The starting design is a 67-residue minibinder that lays two helices against a largely helical face of its target, the head-tail connector protein from Limosilactobacillus.

Target: MVSVDQIKQALYLDGDEDDSLIKNYITVAEQFVKNAVGGSDKFFEDKTVQPLYDMAVQSLAATYYQYRLALTDTQLFTNNATVNSIIGQLRGVYETYEEDGTDENVNTSIKPSD

Starting binder: NSSSSSSSSEEAKKKIALRIYKVNLKLSIKTYDYYKKNDDSDVAKKIKKALKKSIKKNKKIIKLLSQ

Predicted structure:
Amino acid sequence: MVSVDQIKQALYLDGDEDDSLIKNYITVAEQFVKNAVGGSDKFFEDKTVQPLYDMAVQSLAATYYQYRLALTDTQLFTNNATVNSIIGQLRGVYETYEEDGTDENVNTSIKPSD
Amino acid sequence: NSSSSSSSSEEAKKKIALRIYKVNLKLSIKTYDYYKKNDDSDVAKKIKKALKKSIKKNKKIIKLLSQ
């Protein structure tokens, strides 16, 4: 699991002033990556998947933190290119991940394609 | 300082981008090393291959932004 301390280490932050903010960015990043890939929580907990997923979350949360005070459409796009590459990798892994008769992350429980 | 146009706003954006690419590079290398040491699955091999491409791309961008 991605922790606030991991983000602080990646960004060389020393204080605790932004811990709650960073925690929120981690949560948003997790939701973004999971939604973009489409997998279940079980998929993201898989031991081969989890380190790549954690990398994407850390990269995205660090990006949110860095751009928190600025309008950064160009810079945000630059960082999204790295995250998008990882999301593409996760999607490819998910397509071959056998959840067996459950495609539950797809249309069965999700309203858009009913 | 001065009249470097697009002003200090563009220089700040460049510094932020550079820092994020360095973060992404560090994370990519750490993740690549994890798979290299701990996971020999076919899925992990595909992941490592893609991470290698990401590492090369990030290094190139960092070099360009550092000029």

The binder's first helix runs from target Q66 and Y67, past M55, to P51 and T48. Its second helix returns over target V93, L52 and Q89. All structures and binding outcomes here are computer predictions, not measurements.

## Mutant 1

Q: Binder L27 touches target M55, Q58 and S59, and binder I47 meets target L52 and V93. What do L27→F and I47→L do?

A: They are predicted to weaken binding and are dropped. Both positions keep their partners and F27 adds target A10, so the contacts do not explain the loss.

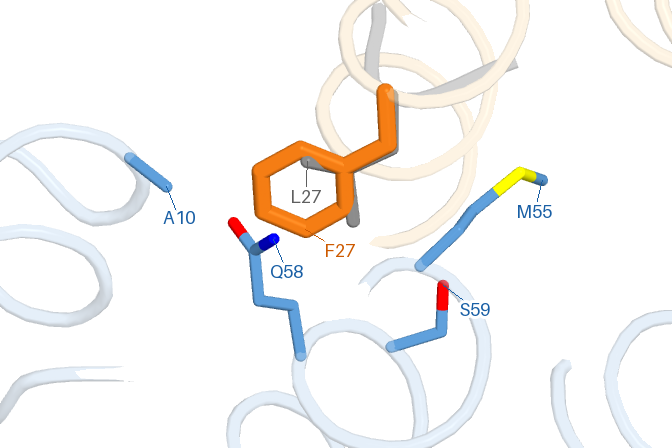
L27→F beside target A10, M55, Q58 and S59, with the old side chain gray, the new orange and target residues blue. These views use one predicted model apiece and draw its polar contacts as dashes; the text counts only contacts that most of the models share.

## Mutant 2

Q: Binder A17 grazes target Y67, while binder R19 hydrogen-bonds to target Q66 and the L11 backbone. What about A17→K with R19→K?

A: Predicted affinity increases, making this the parent, the design that subsequent swaps build on. K17 has no steady partner and K19 only brushes target Q66, leaving the gain unexplained.

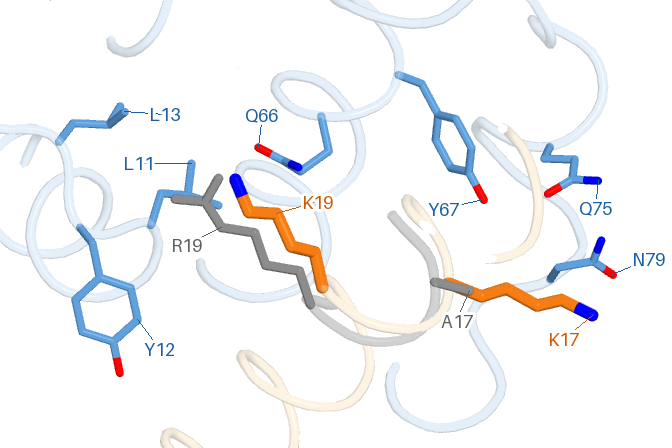
R19→K and A17→K near target L11, Q66 and Y67.

## Mutant 3

Q: Binder T31 rests on target M55, which binder S28 skims. How do S28→T and T31→N fare?

A: Predicted affinity decreases sharply, and the parent stays. Both new residues touch target M55, and N31 hydrogen-bonds to the target P51 backbone. Burying a polar amide in this greasy patch may cost more than the bond repays.

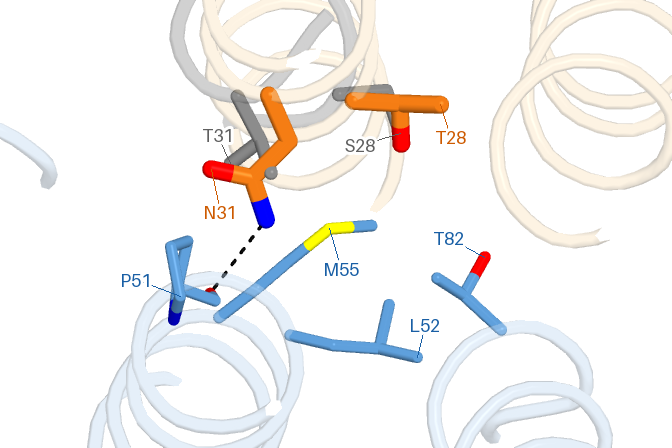
T31→N and S28→T near target P51, L52 and M55.

## Mutant 4

Q: With binder S28 skimming target M55 and binder I47 against target L52, what follows from S28→K and I47→H?

A: The pair is predicted to impair binding severely and is discarded. No reliable pose emerges, though charged or polar groups plausibly suit these hydrophobic partners poorly.

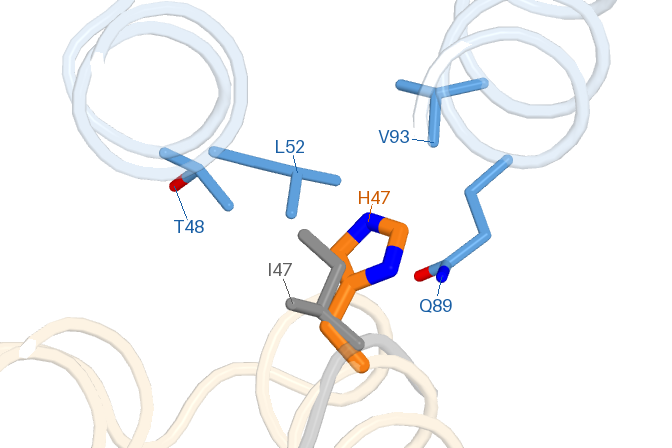
I47→H laid onto the parent's pose, near target T48, L52, Q89 and V93.

## Mutant 5

Q: Binder N24 hydrogen-bonds to target S59, N80 and T82, and binder Y35 to the backbone of target T48 and L52. What about N24→Y with Y35→E?

A: Predicted affinity decreases steeply, so the parent stands. The mutant cannot be placed with confidence. Either swap could disrupt a set of hydrogen bonds.

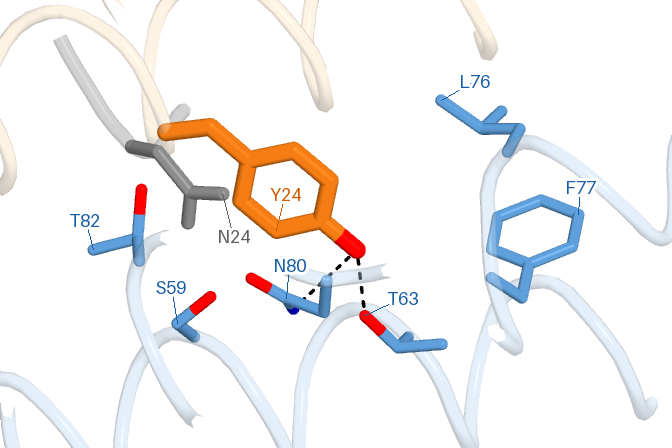
N24→Y near target S59, N80 and T82.

## Mutant 6

Q: Binder I20 contacts target T63 and Q66, and binder loop residue D39 hydrogen-bonds to target T48. What do I20→V and D39→Q change?

A: Predicted affinity holds about level, and neither is kept. V20 adds target Y67 and Q39 bonds to the target K47 backbone, but binder L27 loses target M55, perhaps offsetting them.

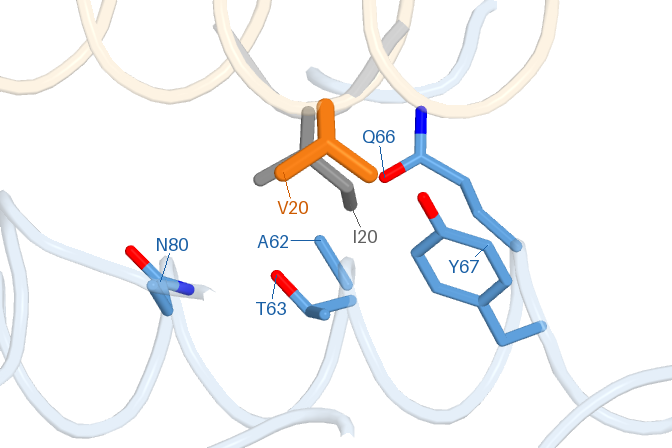
I20→V near target T63, Q66 and Y67.

## Mutant 7

Q: Binder I20 lies against target T63 and Q66, and binder N24 bonds to target S59, N80 and T82. How do I20→L and N24→D fare?

A: They are predicted to strengthen binding and are carried forward. L20 additionally reaches target A62 and Y67, while D24 retains the bonds to target S59 and T82. Leucine may fit more snugly, or aspartate may accept stronger bonds from those hydroxyls.

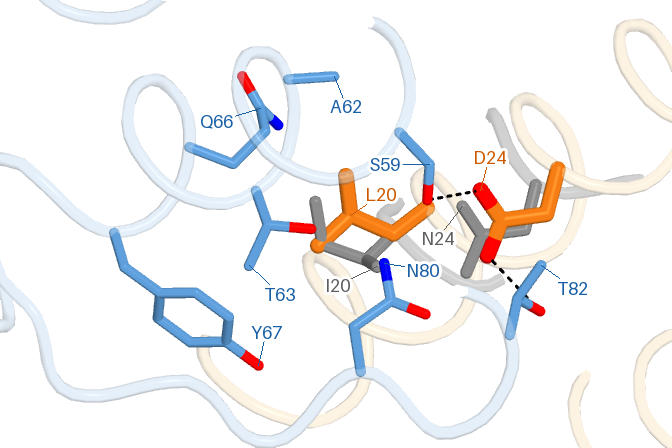
N24→D and I20→L near target S59, A62, Y67 and T82.

## Mutant 8

Q: Binder K26 brushes target Q9 and Y12, and binder A50 touches target Q89. What comes of K26→R and A50→F?

A: Predicted affinity increases, and both join the parent. R26 hydrogen-bonds to the target A10 backbone, and F50 spreads across target S85, I86 and Q89. The ring probably covers surface that alanine leaves open, though neither swap is tested alone here.

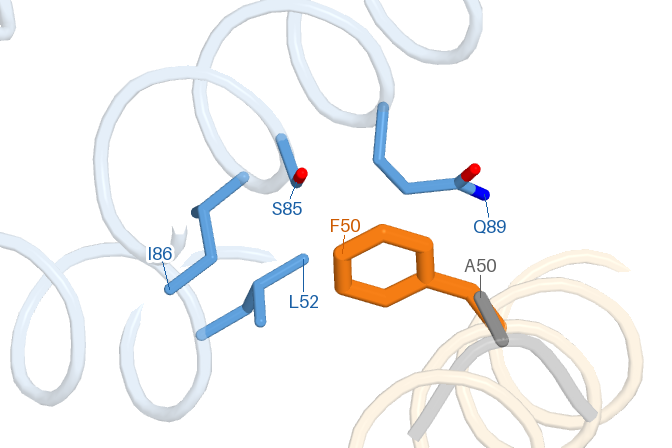
A50→F near target S85, I86 and Q89.

## Mutant 9

Q: Binder K13 and K60 have no lasting target contact. What do K13→L and K60→R do?

A: Predicted binding is essentially unchanged, so the parent stays. L13 reaches target Y67, possibly too peripheral a contact to matter, and R60 remains free.

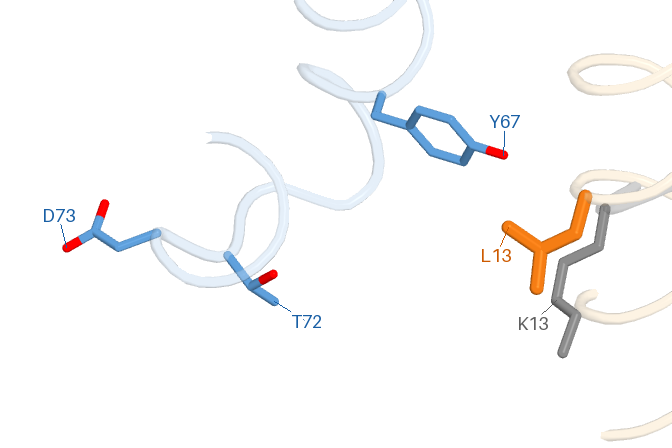
K13→L near target Y67, T72 and D73.

## Mutant 10

Q: Binder L20 nestles among target A62, T63, Q66 and Y67, and binder R26 bonds to the target A10 backbone. What about L20→A with R26→E?

A: Predicted affinity hardly moves, and neither is adopted. A20 only grazes target Q66, while E26 hydrogen-bonds to target Y12. Either leucine's contacts are dispensable or the new bond compensates.

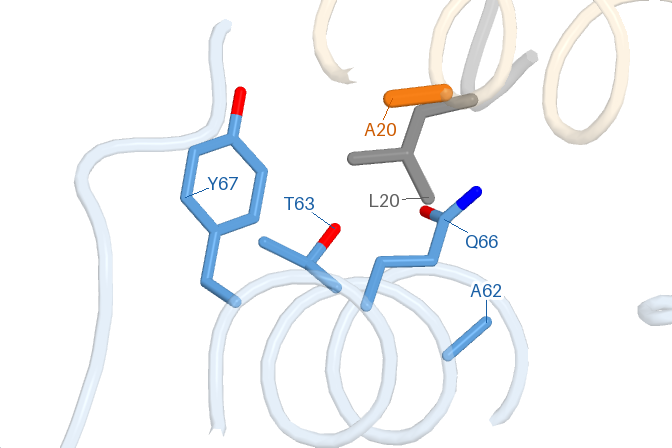
L20→A near target A62, T63, Q66 and Y67.

## Mutant 11

Q: Binder D24 bonds to target S59 and T82, and binder Y34 leans on target P51. How do D24→L and Y34→P fare?

A: They are predicted to impair binding and are dropped. Both keep their neighbours, but L24 cannot form the side-chain hydrogen bonds. That loss, or proline straining the first helix, may be responsible.

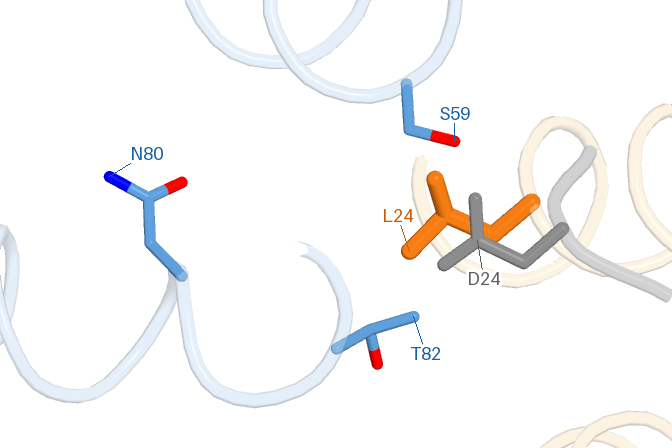
D24→L near target S59, N80 and T82.

## Mutant 12

Q: Binder V43 touches target T48 and V93, and binder N58 skims target T82. What follows from V43→P and N58→G?

A: Predicted binding stays much the same, and the parent is retained. P43 keeps faint contacts and G58 has no steady one. Proline may be tolerated because it sits near the start of the second helix.

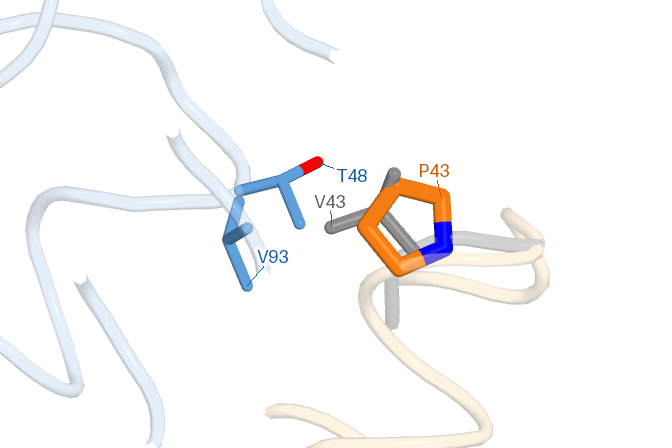
V43→P near target T48 and V93.

## Mutant 13

Q: Binder I16 meets target Q66 and Y67, and binder Y34 meets target P51. What do I16→T and Y34→L change?

A: Little changes in predicted affinity, and neither is kept. T16 holds only target Y67, and L34 just brushes target P51, suggesting that these flanking contacts contribute modestly.

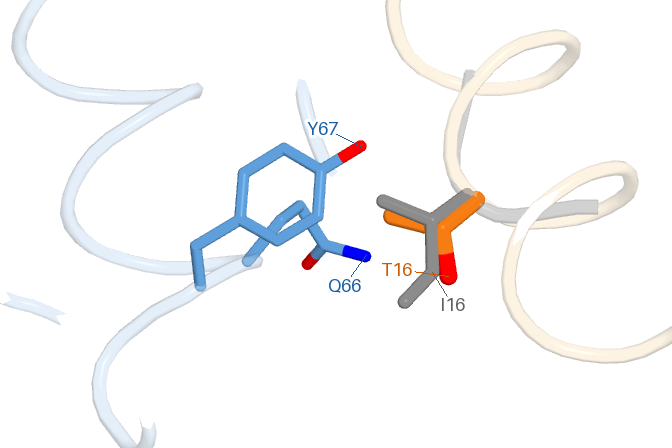
I16→T near target Q66 and Y67.

## Mutant 14

Q: Binder S9 has no steady partner, while binder R26 bonds to the target A10 backbone. What about S9→K with R26→K?

A: Predicted affinity is about equal, so the parent stands. K9 stays free and K26 hydrogen-bonds to target Y12. Position 26 seems to accept several long polar side chains.

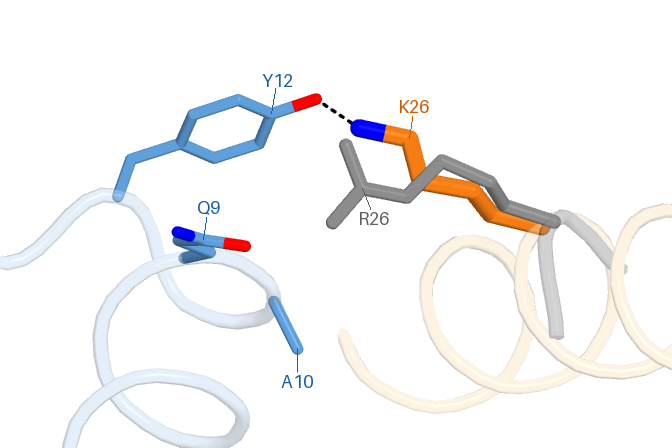
R26→K near target Q9, A10 and Y12.

## Mutant 15

Q: Binder L20 contacts target A62, T63, Q66 and Y67, and binder T31 sits against target P51 and M55. How do L20→S and T31→W fare?

A: They are predicted to weaken binding greatly and are discarded. S20 makes only glancing contacts, and W31 keeps threonine's partners. Since alanine is tolerated at 20, tryptophan's bulk is the likelier cause.

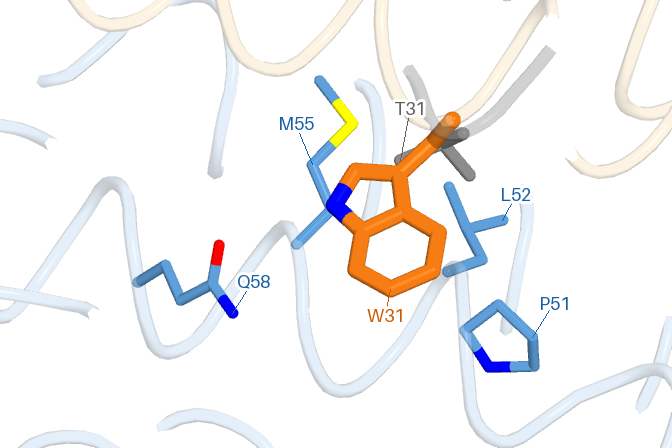
T31→W near target P51, L52 and M55.

## Mutant 16

Q: Binder S28 grazes target M55, and binder F50 covers target S85, I86 and Q89. What comes of S28→L and F50→N?

A: No clear change in binding is predicted, and the parent stays. N50 retains only target Q89, while L28 settles against target M55 and T82. One hydrophobic contact may be replacing another.

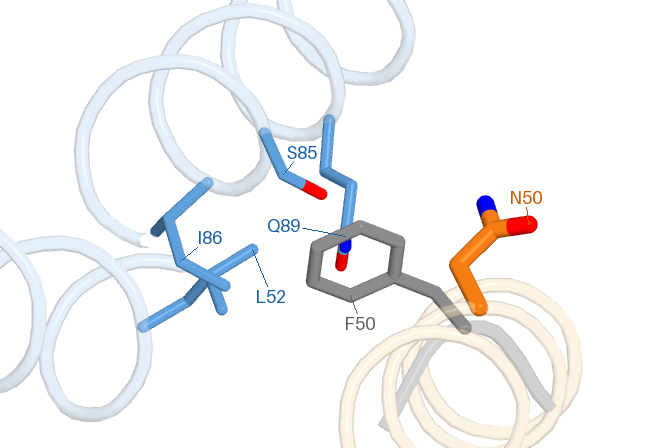
F50→N near target S85, I86 and Q89.

## Mutant 17

Q: Binder D24 bonds to target S59 and T82, and binder Y35 to the backbone of target T48 and L52. What do D24→N and Y35→T do?

A: Predicted affinity decreases sharply, and both are dropped. N24 preserves its bonds, but T35 loses tyrosine's and scarcely reaches target P51. Threonine is probably too short for this site.

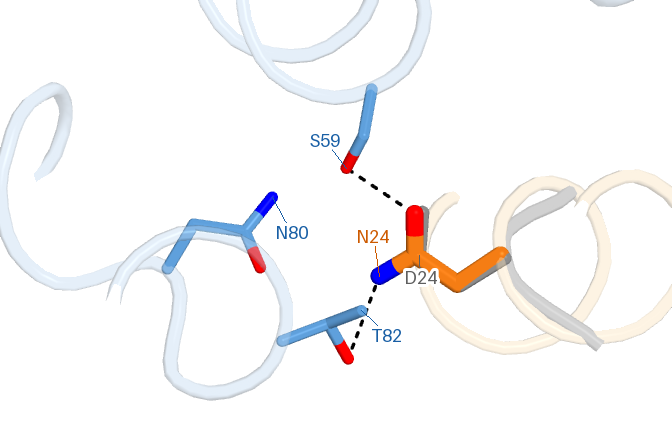
D24→N near target S59, N80 and T82.

## Mutant 18

Q: Binder L20 touches target A62, T63, Q66 and Y67, and the ring of binder Y35 lies on target T48 and P51. What about L20→V with Y35→L?

A: The pair is predicted to impair binding severely and is not kept. There is no dependable pose to inspect. Valine at 20 is tolerated in mutant 6, so suspicion falls on losing tyrosine's ring and hydroxyl.

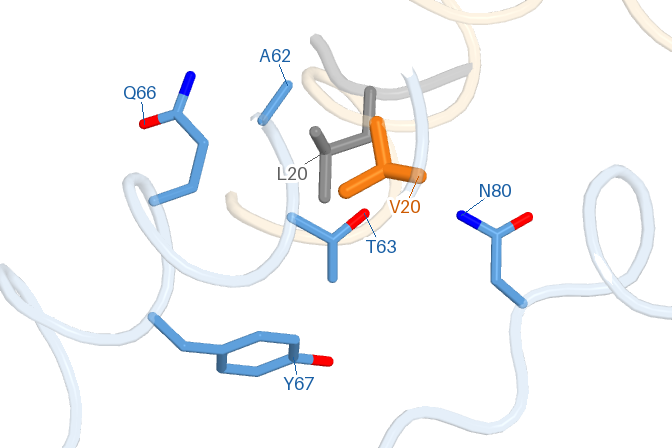
L20→V near target A62, T63, Q66 and Y67.

## The resulting design

The best design is mutant 8, carrying A17→K, R19→K, I20→L, N24→D, K26→R and A50→F. Its interface is modelled with confidence, and its predicted binding is far stronger than the starting design's.

Final binder: NSSSSSSSSEEAKKKIKLKLYKVDLRLSIKTYDYYKKNDDSDVAKKIKKFLKKSIKKNKKIIKLLSQ

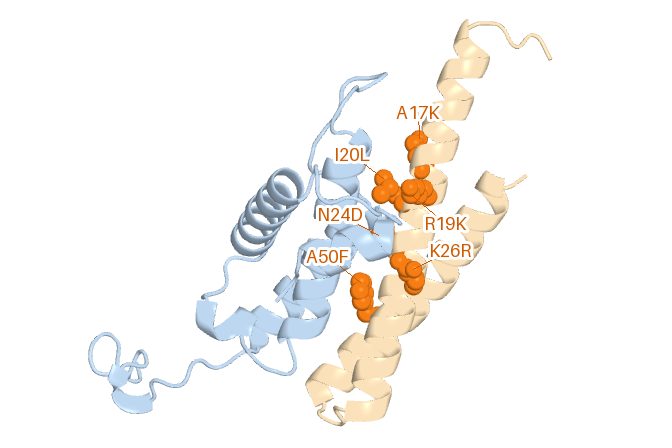
The final complex, with the target pale blue, the binder pale orange and side chains that differ from the start as orange spheres.

Because every swap comes paired, preferences at single positions are inferences. The predictions favor two hydrogen-bonding anchors on the binder: tyrosine at 35, reaching the backbone of target T48 and L52, and a short polar residue such as aspartate at 24, facing target S59 and T82. Between them they favor leucine at 27, compact threonine at 31 and isoleucine at 47, around the hydrophobic patch of target P51, L52 and M55.

Binder L20 and F50 broaden the interface and arrive with predicted gains, though neither appears indispensable. Binder positions 16, 26, 39 and 43 look permissive. The predictions argue against replacing Y35, putting large hydrophobic residues at 24, enlarging 31, placing proline at 34, or bringing lysine and histidine to 28 and 47 beside the target's hydrophobic patch.